# Antibody Fv variants against Group-specific protein

Target, Group-specific protein: MRLEYRLNDEAKQYPALWNYADISVSEAVARMTCEYFIKEGDTYVVTATAMDPDRTAVLYVQKETFFDDPSEPTYSHIGFEIRELQGADSILIESKDVWNHEEILSSLHSDILYIQRNGMPMEFTLDSREIDEDRKCYVYYGKFTGEHR

Starting Fv, numbered sequentially along each chain: VH: EVQLQESGPSLVKPSQTLSLTCSVTGDSIHLRLWSWIRKFPGNKLEYMGYITRSGNTFYHPSLKSRISITRDTSKNQHYLQLSSVTTEDTATYYCANLSRGYWGEGTLVTVSA VL: DIVLTQSPATLSVTPGDSVSLSCRASQSVGNRLHWYQQKSHESPRLLIKYANTLMSGIPSRFSGSGSGTDFTLSINSVETEDFGMYFCQQGLSDPVTFGGGTKLEIK

This is the structural model for those sequences.
Amino acid sequence: MRLEYRLNDEAKQYPALWNYADISVSEAVARMTCEYFIKEGDTYVVTATAMDPDRTAVLYVQKETFFDDPSEPTYSHIGFEIRELQGADSILIESKDVWNHEEILSSLHSDILYIQRNGMPMEFTLDSREIDEDRKCYVYYGKFTGEHR
Amino acid sequence: EVQLQESGPSLVKPSQTLSLTCSVTGDSIHLRLWSWIRKFPGNKLEYMGYITRSGNTFYHPSLKSRISITRDTSKNQHYLQLSSVTTEDTATYYCANLSRGYWGEGTLVTVSA
Amino acid sequence: DIVLTQSPATLSVTPGDSVSLSCRASQSVGNRLHWYQQKSHESPRLLIKYANTLMSGIPSRFSGSGSGTDFTLSINSVETEDFGMYFCQQGLSDPVTFGGGTKLEIK
């Protein structure tokens, strides 16, 4: 299916910034779930999603520019990171490199994950999600609640 | 460019609630987390807590019974409330985003009878 | 809480001197150690993130080193605008904590 990122700028009639002519439905769903999109050193914040009449998935974005930590890992296929938000930093809790989007969709879409810590499945709640094309990964940002299952 | 500005009363009486507003201007939509920090006389910095873009909060354990951090996304503002203040709460209060190093100008709050 | 101990408390120097400021953590913080400058009546200014990454717009005479528990901020050829307070800050574990500071003053 076709997917486009369009600048959320009515005065410019929402110009397409990036387009993907032939992506899987699973990738389109994963991207549409993410509030943030990183490409070529820029961060884009997704403000709305839509399906156009021609069945194009559309993500409307605002562009932001900032510097990130250059030492963060890059993935070979599809990275999936779980990161805990802290007051100053985000802390990598776990990561994996998977072969297809189907392997991460249920986790990426979930409001709650259970993460093994010291043999206990600890409750981890969603804050936000990101696709980082520069690192080839999705990032699930959240916080441990202190509860366990 | 992101700008932060604290506002609120500069004088608060003991036992009252200190209420401060952080107003954020500029291209701030990508920022995920907003902190409150205070600096005591003698240059000691104390982290107070944060609120995330999604509304999740963290409070320093020593303040947890007295602190509330809230936000109004339509006004691009974040709020600090600290109840039951004493003279030991006299400090300069900052709002900040620590990941990018953005700090407000700070506002001195004096607690005295 | 992770305690950050800065030394020396005060460092008196002449412009042109090179200096090193120490920050020691009570437990490992990996590279999650950041450095700030604060001049009188100003807000803290982030100099270095992740122990050794210089922030945009910060002069190259500033550098950072260390990992784990021992960290150093170095200033090559101190300039008159460099005088003020310097704080380290850890970001590994909430609550965020700051060091007690080092005052860099003119002699």
């Amino acid at each position: 299916m076709r997917l486009e990122y369009r600048l959320n700028d009515e005065a410019k009639q929402y110009p397409a910034l990036w387009n993907y002519a032939d992506i899987s439905v699973s990738e389109a769903v994963a991207r549409m779930t993410c509030e943030y999109f990183i490409k070529e050193g820029d961060t884009y914040v997704v403000t709305a999603t839509a399906m156009d009449p021609d069945r194009t998935a559309v993500l409307y974005v605002q562009k932001e520019t900032f510097f990130d930590d250059p030492s963060e890992p890059t993935y070979s296929h599809i990275g999936f990171e779980i990161r805990e938000l802290q007051g100053a930093d985000s802390i990598l809790i776990e990561s994996k490199d998977v072969w297809n989007h189907e392997e991460i969709l249920s986790s990426l879409h979930s409001d709650i994950l259970y993460i093994q810590r010291n043999g206990m499945p600890m409750e981890f709640t969603l804050d936000s999600r990101e696709i980082d094309e520069d690192r080839k990964c999705y990032v699930y940002y959240g916080k441990f609640t202190g509860e366990h299952r | 460019e992101v700008q932060l500005q604290e506002s609120g009363p500069s004088l608060v009486k003991p036992s009252q609630t200190l209420s401060l507003t952080c107003s954020v201007t500029g291209d701030s939509i990508h920022l995920r987390l907003w902190s409150w920090i205070r600096k005591f006389p003698g240059n000691k910095l104390e982290y107070m807590g944060y609120i995330t873009r999604s509304g999740n909060t963290f409070y320093h354990p020593s303040l947890k019974s007295r602190i509330s951090i809230t936000r109004d996304t339509s006004k691009n503002q974040h709020y600090l409330q600290l109840s039951s203040v004493t003279t030991e709460d006299t400090a300069t209060y900052y709002c900040a985003n620590l990941s990018r190093g953005y700090w407000g100008e700070g506002t001195l709050v004096t607690v005295s009878a | 809480d992770i305690v950050l101990t800065q030394s020396p408390a005060t460092l008196s120097v002449t412009p042109g001197d090179s200096v090193s400021l120490s920050c020691r953590a009570s437990q490992s913080v990996g590279n999650r150690l950041h450095w700030y400058q604060q001049k009188s009546h100003e807000s803290p200014r982030l100099l270095i993130k992740y122990a050794n990454t210089l922030m945009s717009g910060i002069p190259s005479r500033f550098s950072g080193s260390g990992s784990g528990t021992d960290f150093t901020l170095s200033i090559n050829s101190v300039e008159t605008e460099d005088f003020g307070m310097y704080f380290c800050q850890q970001g590994l574990s909430d609550p965020v904590t700051f060091g007690g500071g080092t005052k860099l003053e003119i002699k």

None of these binders was made or assayed, so all structures and binding effects are predictions.

## CDR-H1 and the start of CDR-H2

The first design combined the heavy-chain swaps H:I29N and H:S35H, whose original residues only grazed target E64 and G87, respectively (target residues carry no prefix). Predicted binding was essentially unchanged, and the starting Fv remained the incumbent. H:N29 contacted V45 and made backbone hydrogen bonds to Y36 and E64, while H:H35 bonded to the G87 backbone and touched A88. The extra contacts brought no evident net benefit.

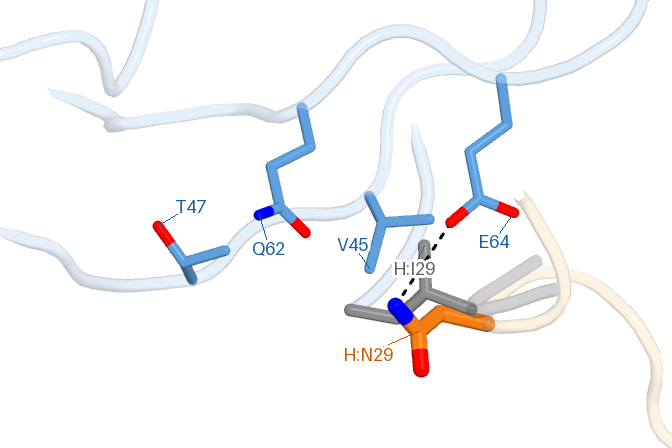
H:I29N near V45, T47, Q62 and E64, with the old side chain gray, the new one orange and target residues blue. Here and below, any dashes link polar atoms that lie close in one sampled model; the description keeps to bonds found in a majority of the models.

H:H30L replaced a histidine that rested against V45. This design was predicted to bind about as tightly as the incumbent and was not kept. Leucine met the same valine, suggesting that either side chain could supply this nonpolar contact.

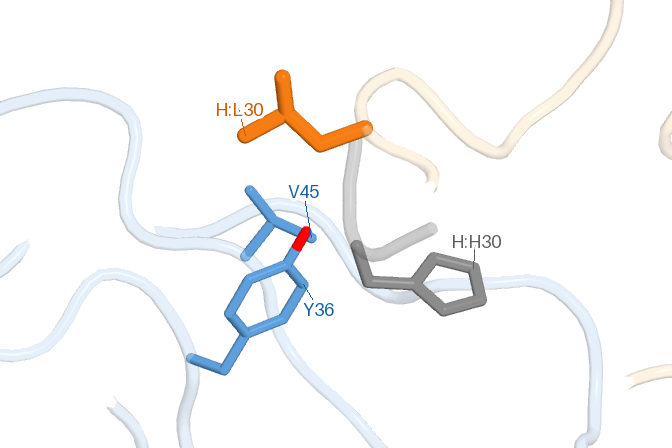
H:H30L beside Y36 and V45, with the old binder laid onto the new pose.

H:Y50R exchanged a tyrosine that lay against G87 and hydrogen-bonded to K143. The swap was predicted to weaken binding severely. No reliable pose emerged, although a positive charge placed near K143 could plausibly have been repelled.

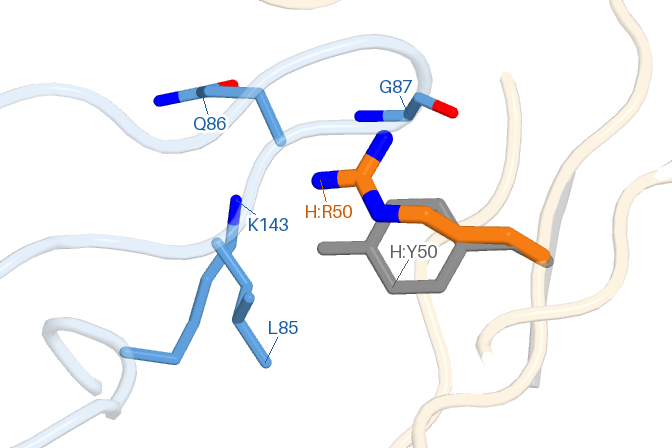
H:Y50R laid onto the earlier pose, near L85, Q86, G87 and K143.

H:S35Y put an aromatic ring in place of the serine that skimmed G87. Much weaker binding was predicted. The tyrosine hydrogen-bonded to the G87 backbone, but the pose shifted and H:L33 left G87. Since histidine had been tolerated here alongside H:I29N, the larger tyrosine probably exceeded the available room.

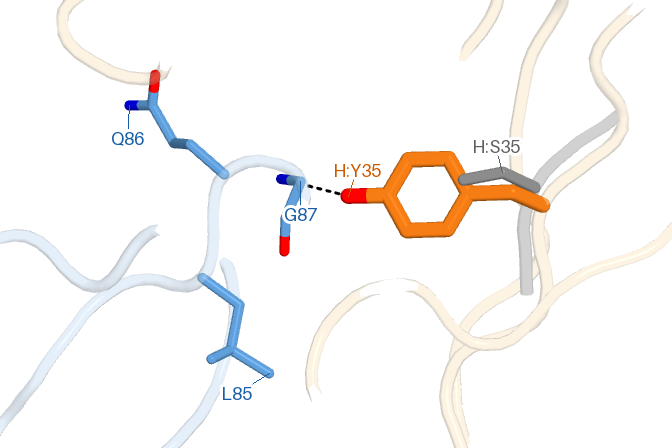
H:S35Y near L85, Q86 and G87, with the old binder laid onto the new pose.

## CDR-L2, CDR-H2 and the CDR3 loops

In the light chain, L:Y50K replaced a tyrosine that leaned on D69. The design was predicted to bind more weakly. Lysine formed salt bridges with D69 and D89, but L:H34 lost its hydrogen bond to D89 and H:Y50 its bond to K143. The new ion pairs may not have repaid the disturbance to existing contacts.

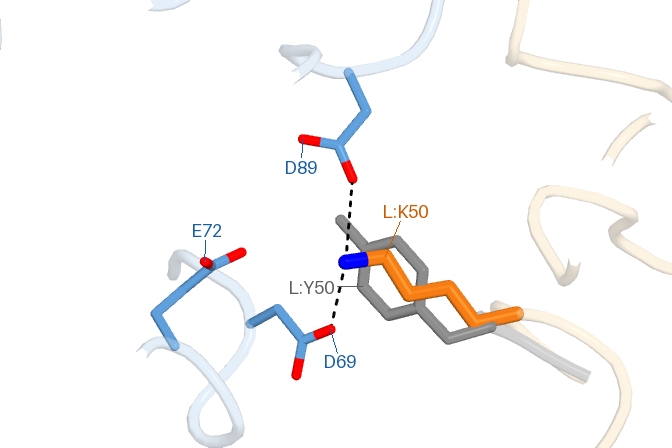
L:Y50K with D69, E72 and D89.

H:S54Y enlarged a serine that touched D127 and hydrogen-bonded to it. This swap was predicted to weaken binding. Tyrosine kept the contact without the bond, suggesting that a compact residue was better placed to donate to this carboxylate.

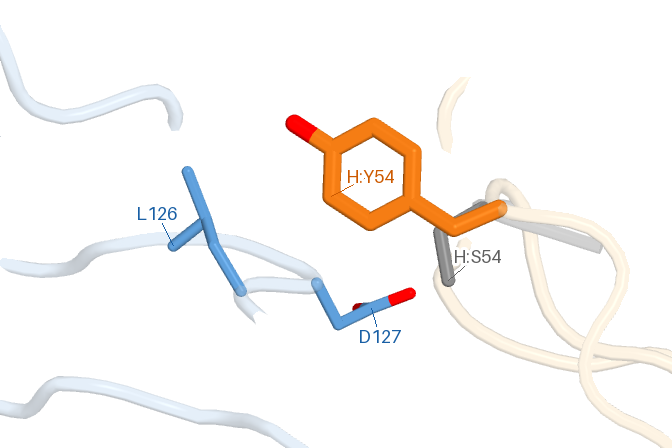
H:S54Y beside L126 and D127, with the old binder laid onto the new pose.

The next design paired H:Y50L, at the tyrosine contacting G87 and K143, with H:R100L, at an arginine lying against F66. Binding was predicted to weaken. H:L50 still met G87 but could not hydrogen-bond to K143, and H:L100 touched T65 instead of F66. Removing either polar group could have contributed.

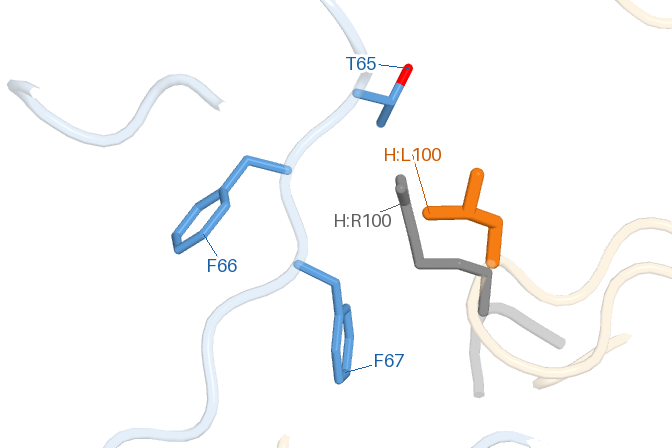
H:R100L near T65, F66 and F67.

H:T52S removed a methyl group from a threonine that hydrogen-bonded to D127. The design was predicted to bind more tightly and became the incumbent. Serine kept the bond, while H:L31 settled against Y36, T43 and E64, and H:R32 left Y36, E130 and Y141. The smaller side chain may have let the heavy-chain loops seat more favorably.

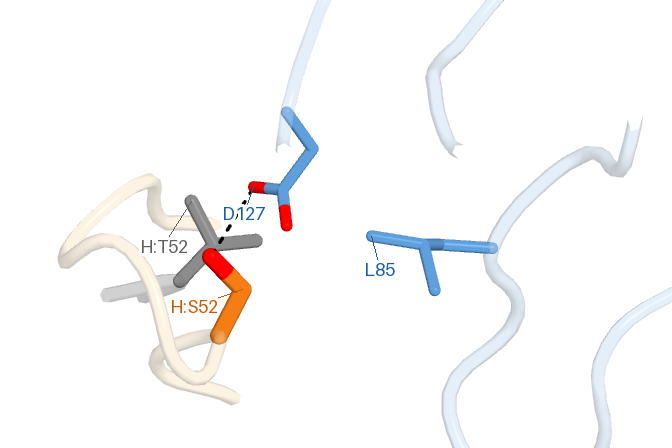
H:T52S with L85 and D127.

H:Y50S, L:Y50H and L:L92D were then combined. In the incumbent, H:Y50 lay against G87, L:Y50 grazed D89, and L:L92 lightly touched Q86, D89 and I91. Together the swaps were predicted to weaken binding greatly. The new residues hydrogen-bonded to the G87 backbone, D89 and Q86, respectively, the last through its own backbone. These bonds perhaps failed to make up for the lost bulk, though no single swap could be blamed.

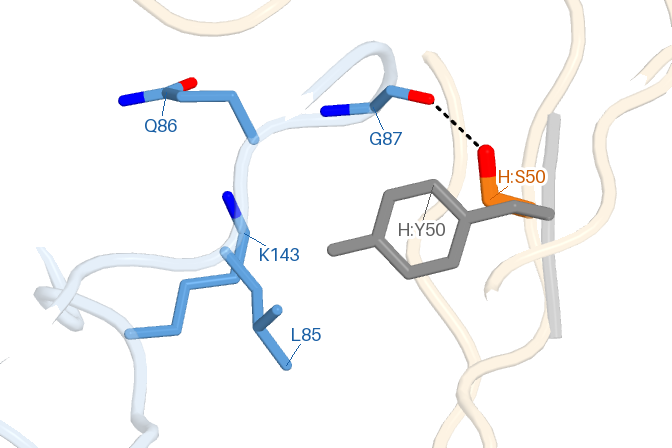
H:Y50S near L85, Q86, G87 and K143.

## CDR-H1 and the contacts around target G87–D89

H:H30R was paired with L:G91V. The histidine touched V45 and bonded through its backbone to Y36, while the glycine only brushed Q86, A88, D89 and I91. The pair was predicted to strengthen binding, and both swaps were carried forward. H:R30 kept the backbone bond and added a hydrogen bond to Q62 and a salt bridge with E64, while L:V91 fitted against A88. Charge pairing, better filling of space or both may have helped.

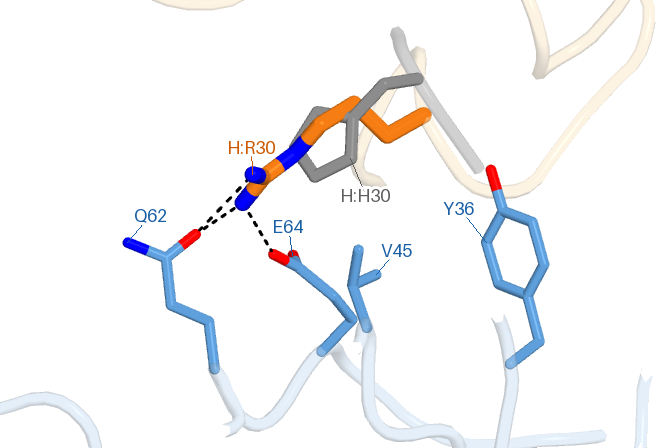
H:H30R with Y36, V45, Q62 and E64.

H:R32G removed a side chain that now hydrogen-bonded to the F66 backbone. The design was predicted to bind more weakly than the new incumbent. Glycine made no lasting target contact, and H:S28 no longer pressed against E64. The missing bond and a more flexible loop were both plausible causes.

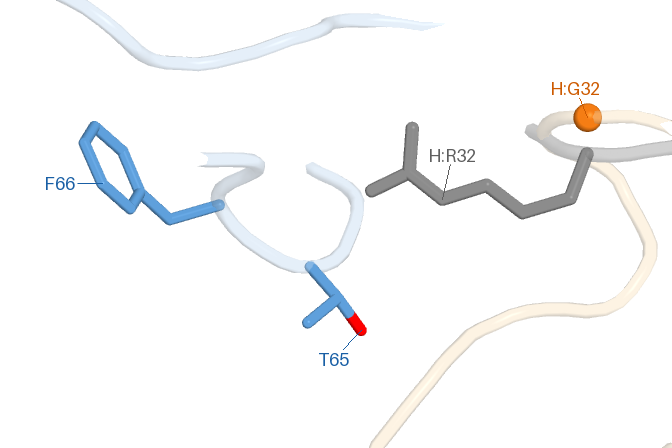
H:R32G near T65 and F66.

H:S28Y and H:L33F replaced a serine hydrogen-bonded to E64 and a leucine resting on G87. A large loss of binding strength was predicted. H:Y28 touched E64 without the bond, H:F33 met L85 instead of G87, and L:K49 lost its salt bridge with D89. One or both rings may have been too bulky for the original arrangement.

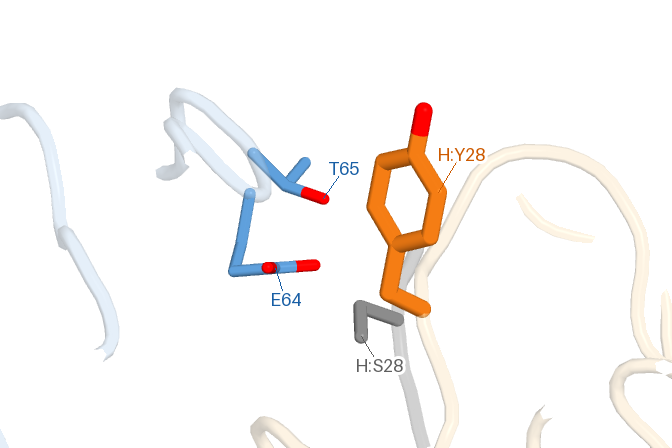
H:S28Y beside E64 and T65.

Another design combined H:S28L, H:R30Q and H:Y50V. The serine had bonded to E64, the arginine to Y36, Q62 and E64, and the tyrosine had covered G87. This design was predicted to bind far more weakly. Its pose was too uncertain for contacts to explain the result.

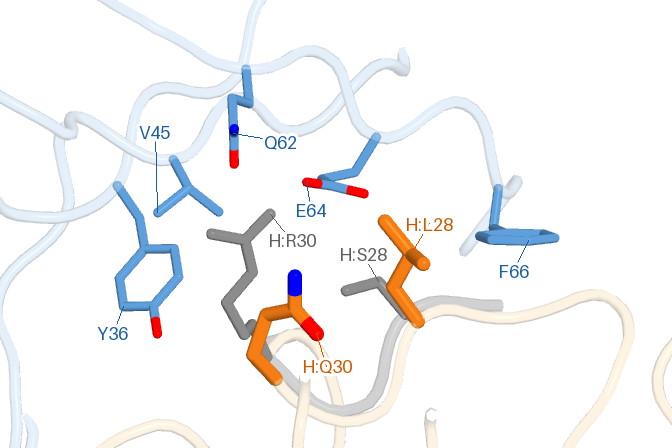
H:R30Q and H:S28L laid onto the earlier pose, near Y36, V45, Q62, E64 and F66.

L:K49T changed a framework lysine that formed a salt bridge with D89. The swap was predicted to weaken binding. Threonine made no stable target contact, and L:R32 lost its bond to the D89 backbone. A short, neutral side chain probably suited this acidic neighborhood less well.

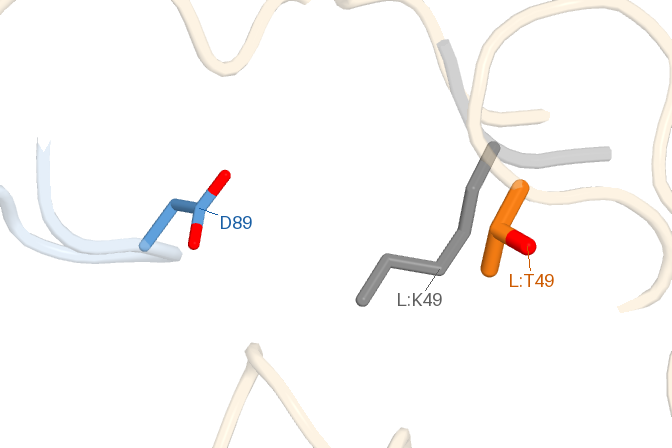
L:K49T beside D89.

## Heavy-chain loops facing target Y36, D127 and K143

H:L31I, H:S54G and H:G101N were introduced together. The leucine sat against Y36, T43 and E64, the serine bonded to the side chain and backbone of D127, and the glycine had no persistent target contact. Tighter binding was predicted, making this design the incumbent. H:I31 kept the same partners, H:G54 bonded to D127 through its backbone, and H:N101 stayed clear of the target. H:R30 gained contact with V45, while L:K49 lost its salt bridge, which was apparently dispensable here. A closer loop fit was possible, but the contacts did not single out a cause.

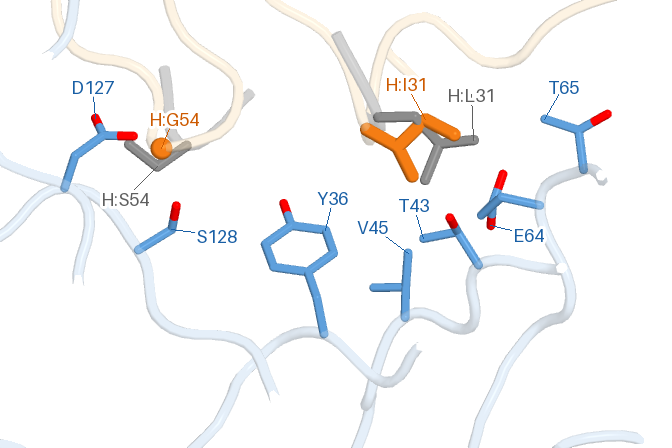
H:L31I and H:S54G with Y36, T43, V45, E64, T65, D127 and S128.

H:Y50V alone replaced the tyrosine, which in this incumbent touched G87 and hydrogen-bonded to K143. The design was predicted to bind much more weakly and was set aside. Valine still reached G87, but the K143 bond disappeared and H:L33 lost contact with G87. Tyrosine probably contributed through both its hydroxyl and a ring that supported neighboring contacts.

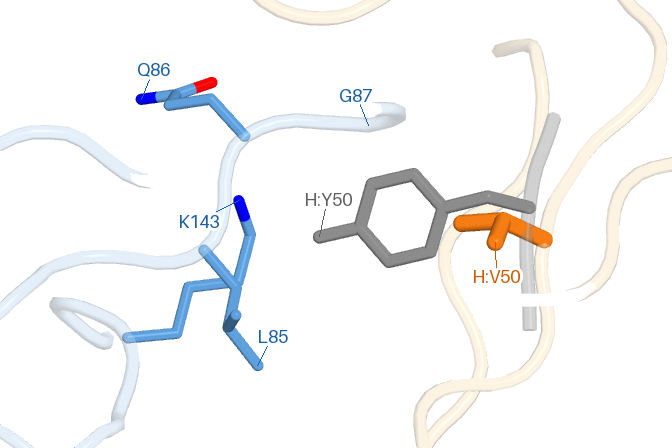
H:Y50V near L85, Q86, G87 and K143.

## The resulting interface

The best design carried H:H30R, H:L31I, H:T52S, H:S54G, H:G101N and L:G91V. It was predicted to bind far more tightly than the starting Fv, with a confidently modelled interface.

Final Fv: VH: EVQLQESGPSLVKPSQTLSLTCSVTGDSIRIRLWSWIRKFPGNKLEYMGYISRGGNTFYHPSLKSRISITRDTSKNQHYLQLSSVTTEDTATYYCANLSRNYWGEGTLVTVSA VL: DIVLTQSPATLSVTPGDSVSLSCRASQSVGNRLHWYQQKSHESPRLLIKYANTLMSGIPSRFSGSGSGTDFTLSINSVETEDFGMYFCQQVLSDPVTFGGGTKLEIK

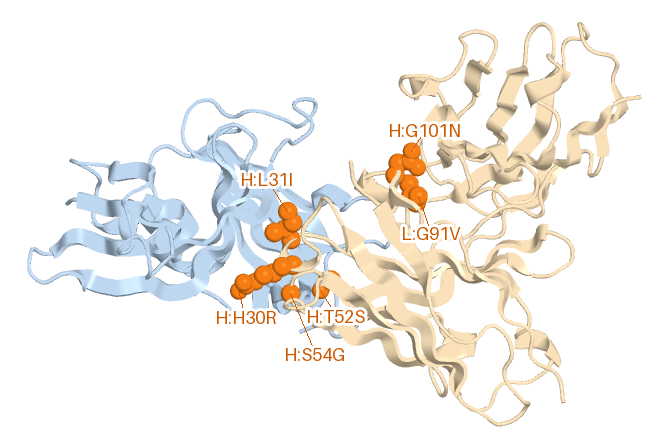
The final complex, with the target pale blue, the binder pale orange and side chains that differ from the start as orange spheres.

The predictions favored a binder that surrounded the target's Q86–D89 loop. H:L33, H:Y50 and L:V96 supplied nonpolar surface at G87, as did H:L98 and L:V91 at A88. L:R32 and L:Y50 hydrogen-bonded to D89, and the acidic L:D94 engaged Q86, G87 and K143.

On the target's strands, the predictions favored small hydrogen-bond donors around D127 (H:S52, H:G54 and H:N56), an aliphatic H:I31 against Y36 and T43, and polar donors near Q62 and E64 (H:R30 and H:S28). The arginines H:R53 and H:R100 paired with E130 and D68, respectively.

The predictions most consistently disfavored replacing H:Y50, since every design lacking it fared worse. They also argued against tyrosine at H:35 or H:54, paired aromatics at H:28 and H:33, lysine at L:50, and trimming H:R32 or L:K49. Added hydrogen bonds or salt bridges did not by themselves ensure tighter predicted binding.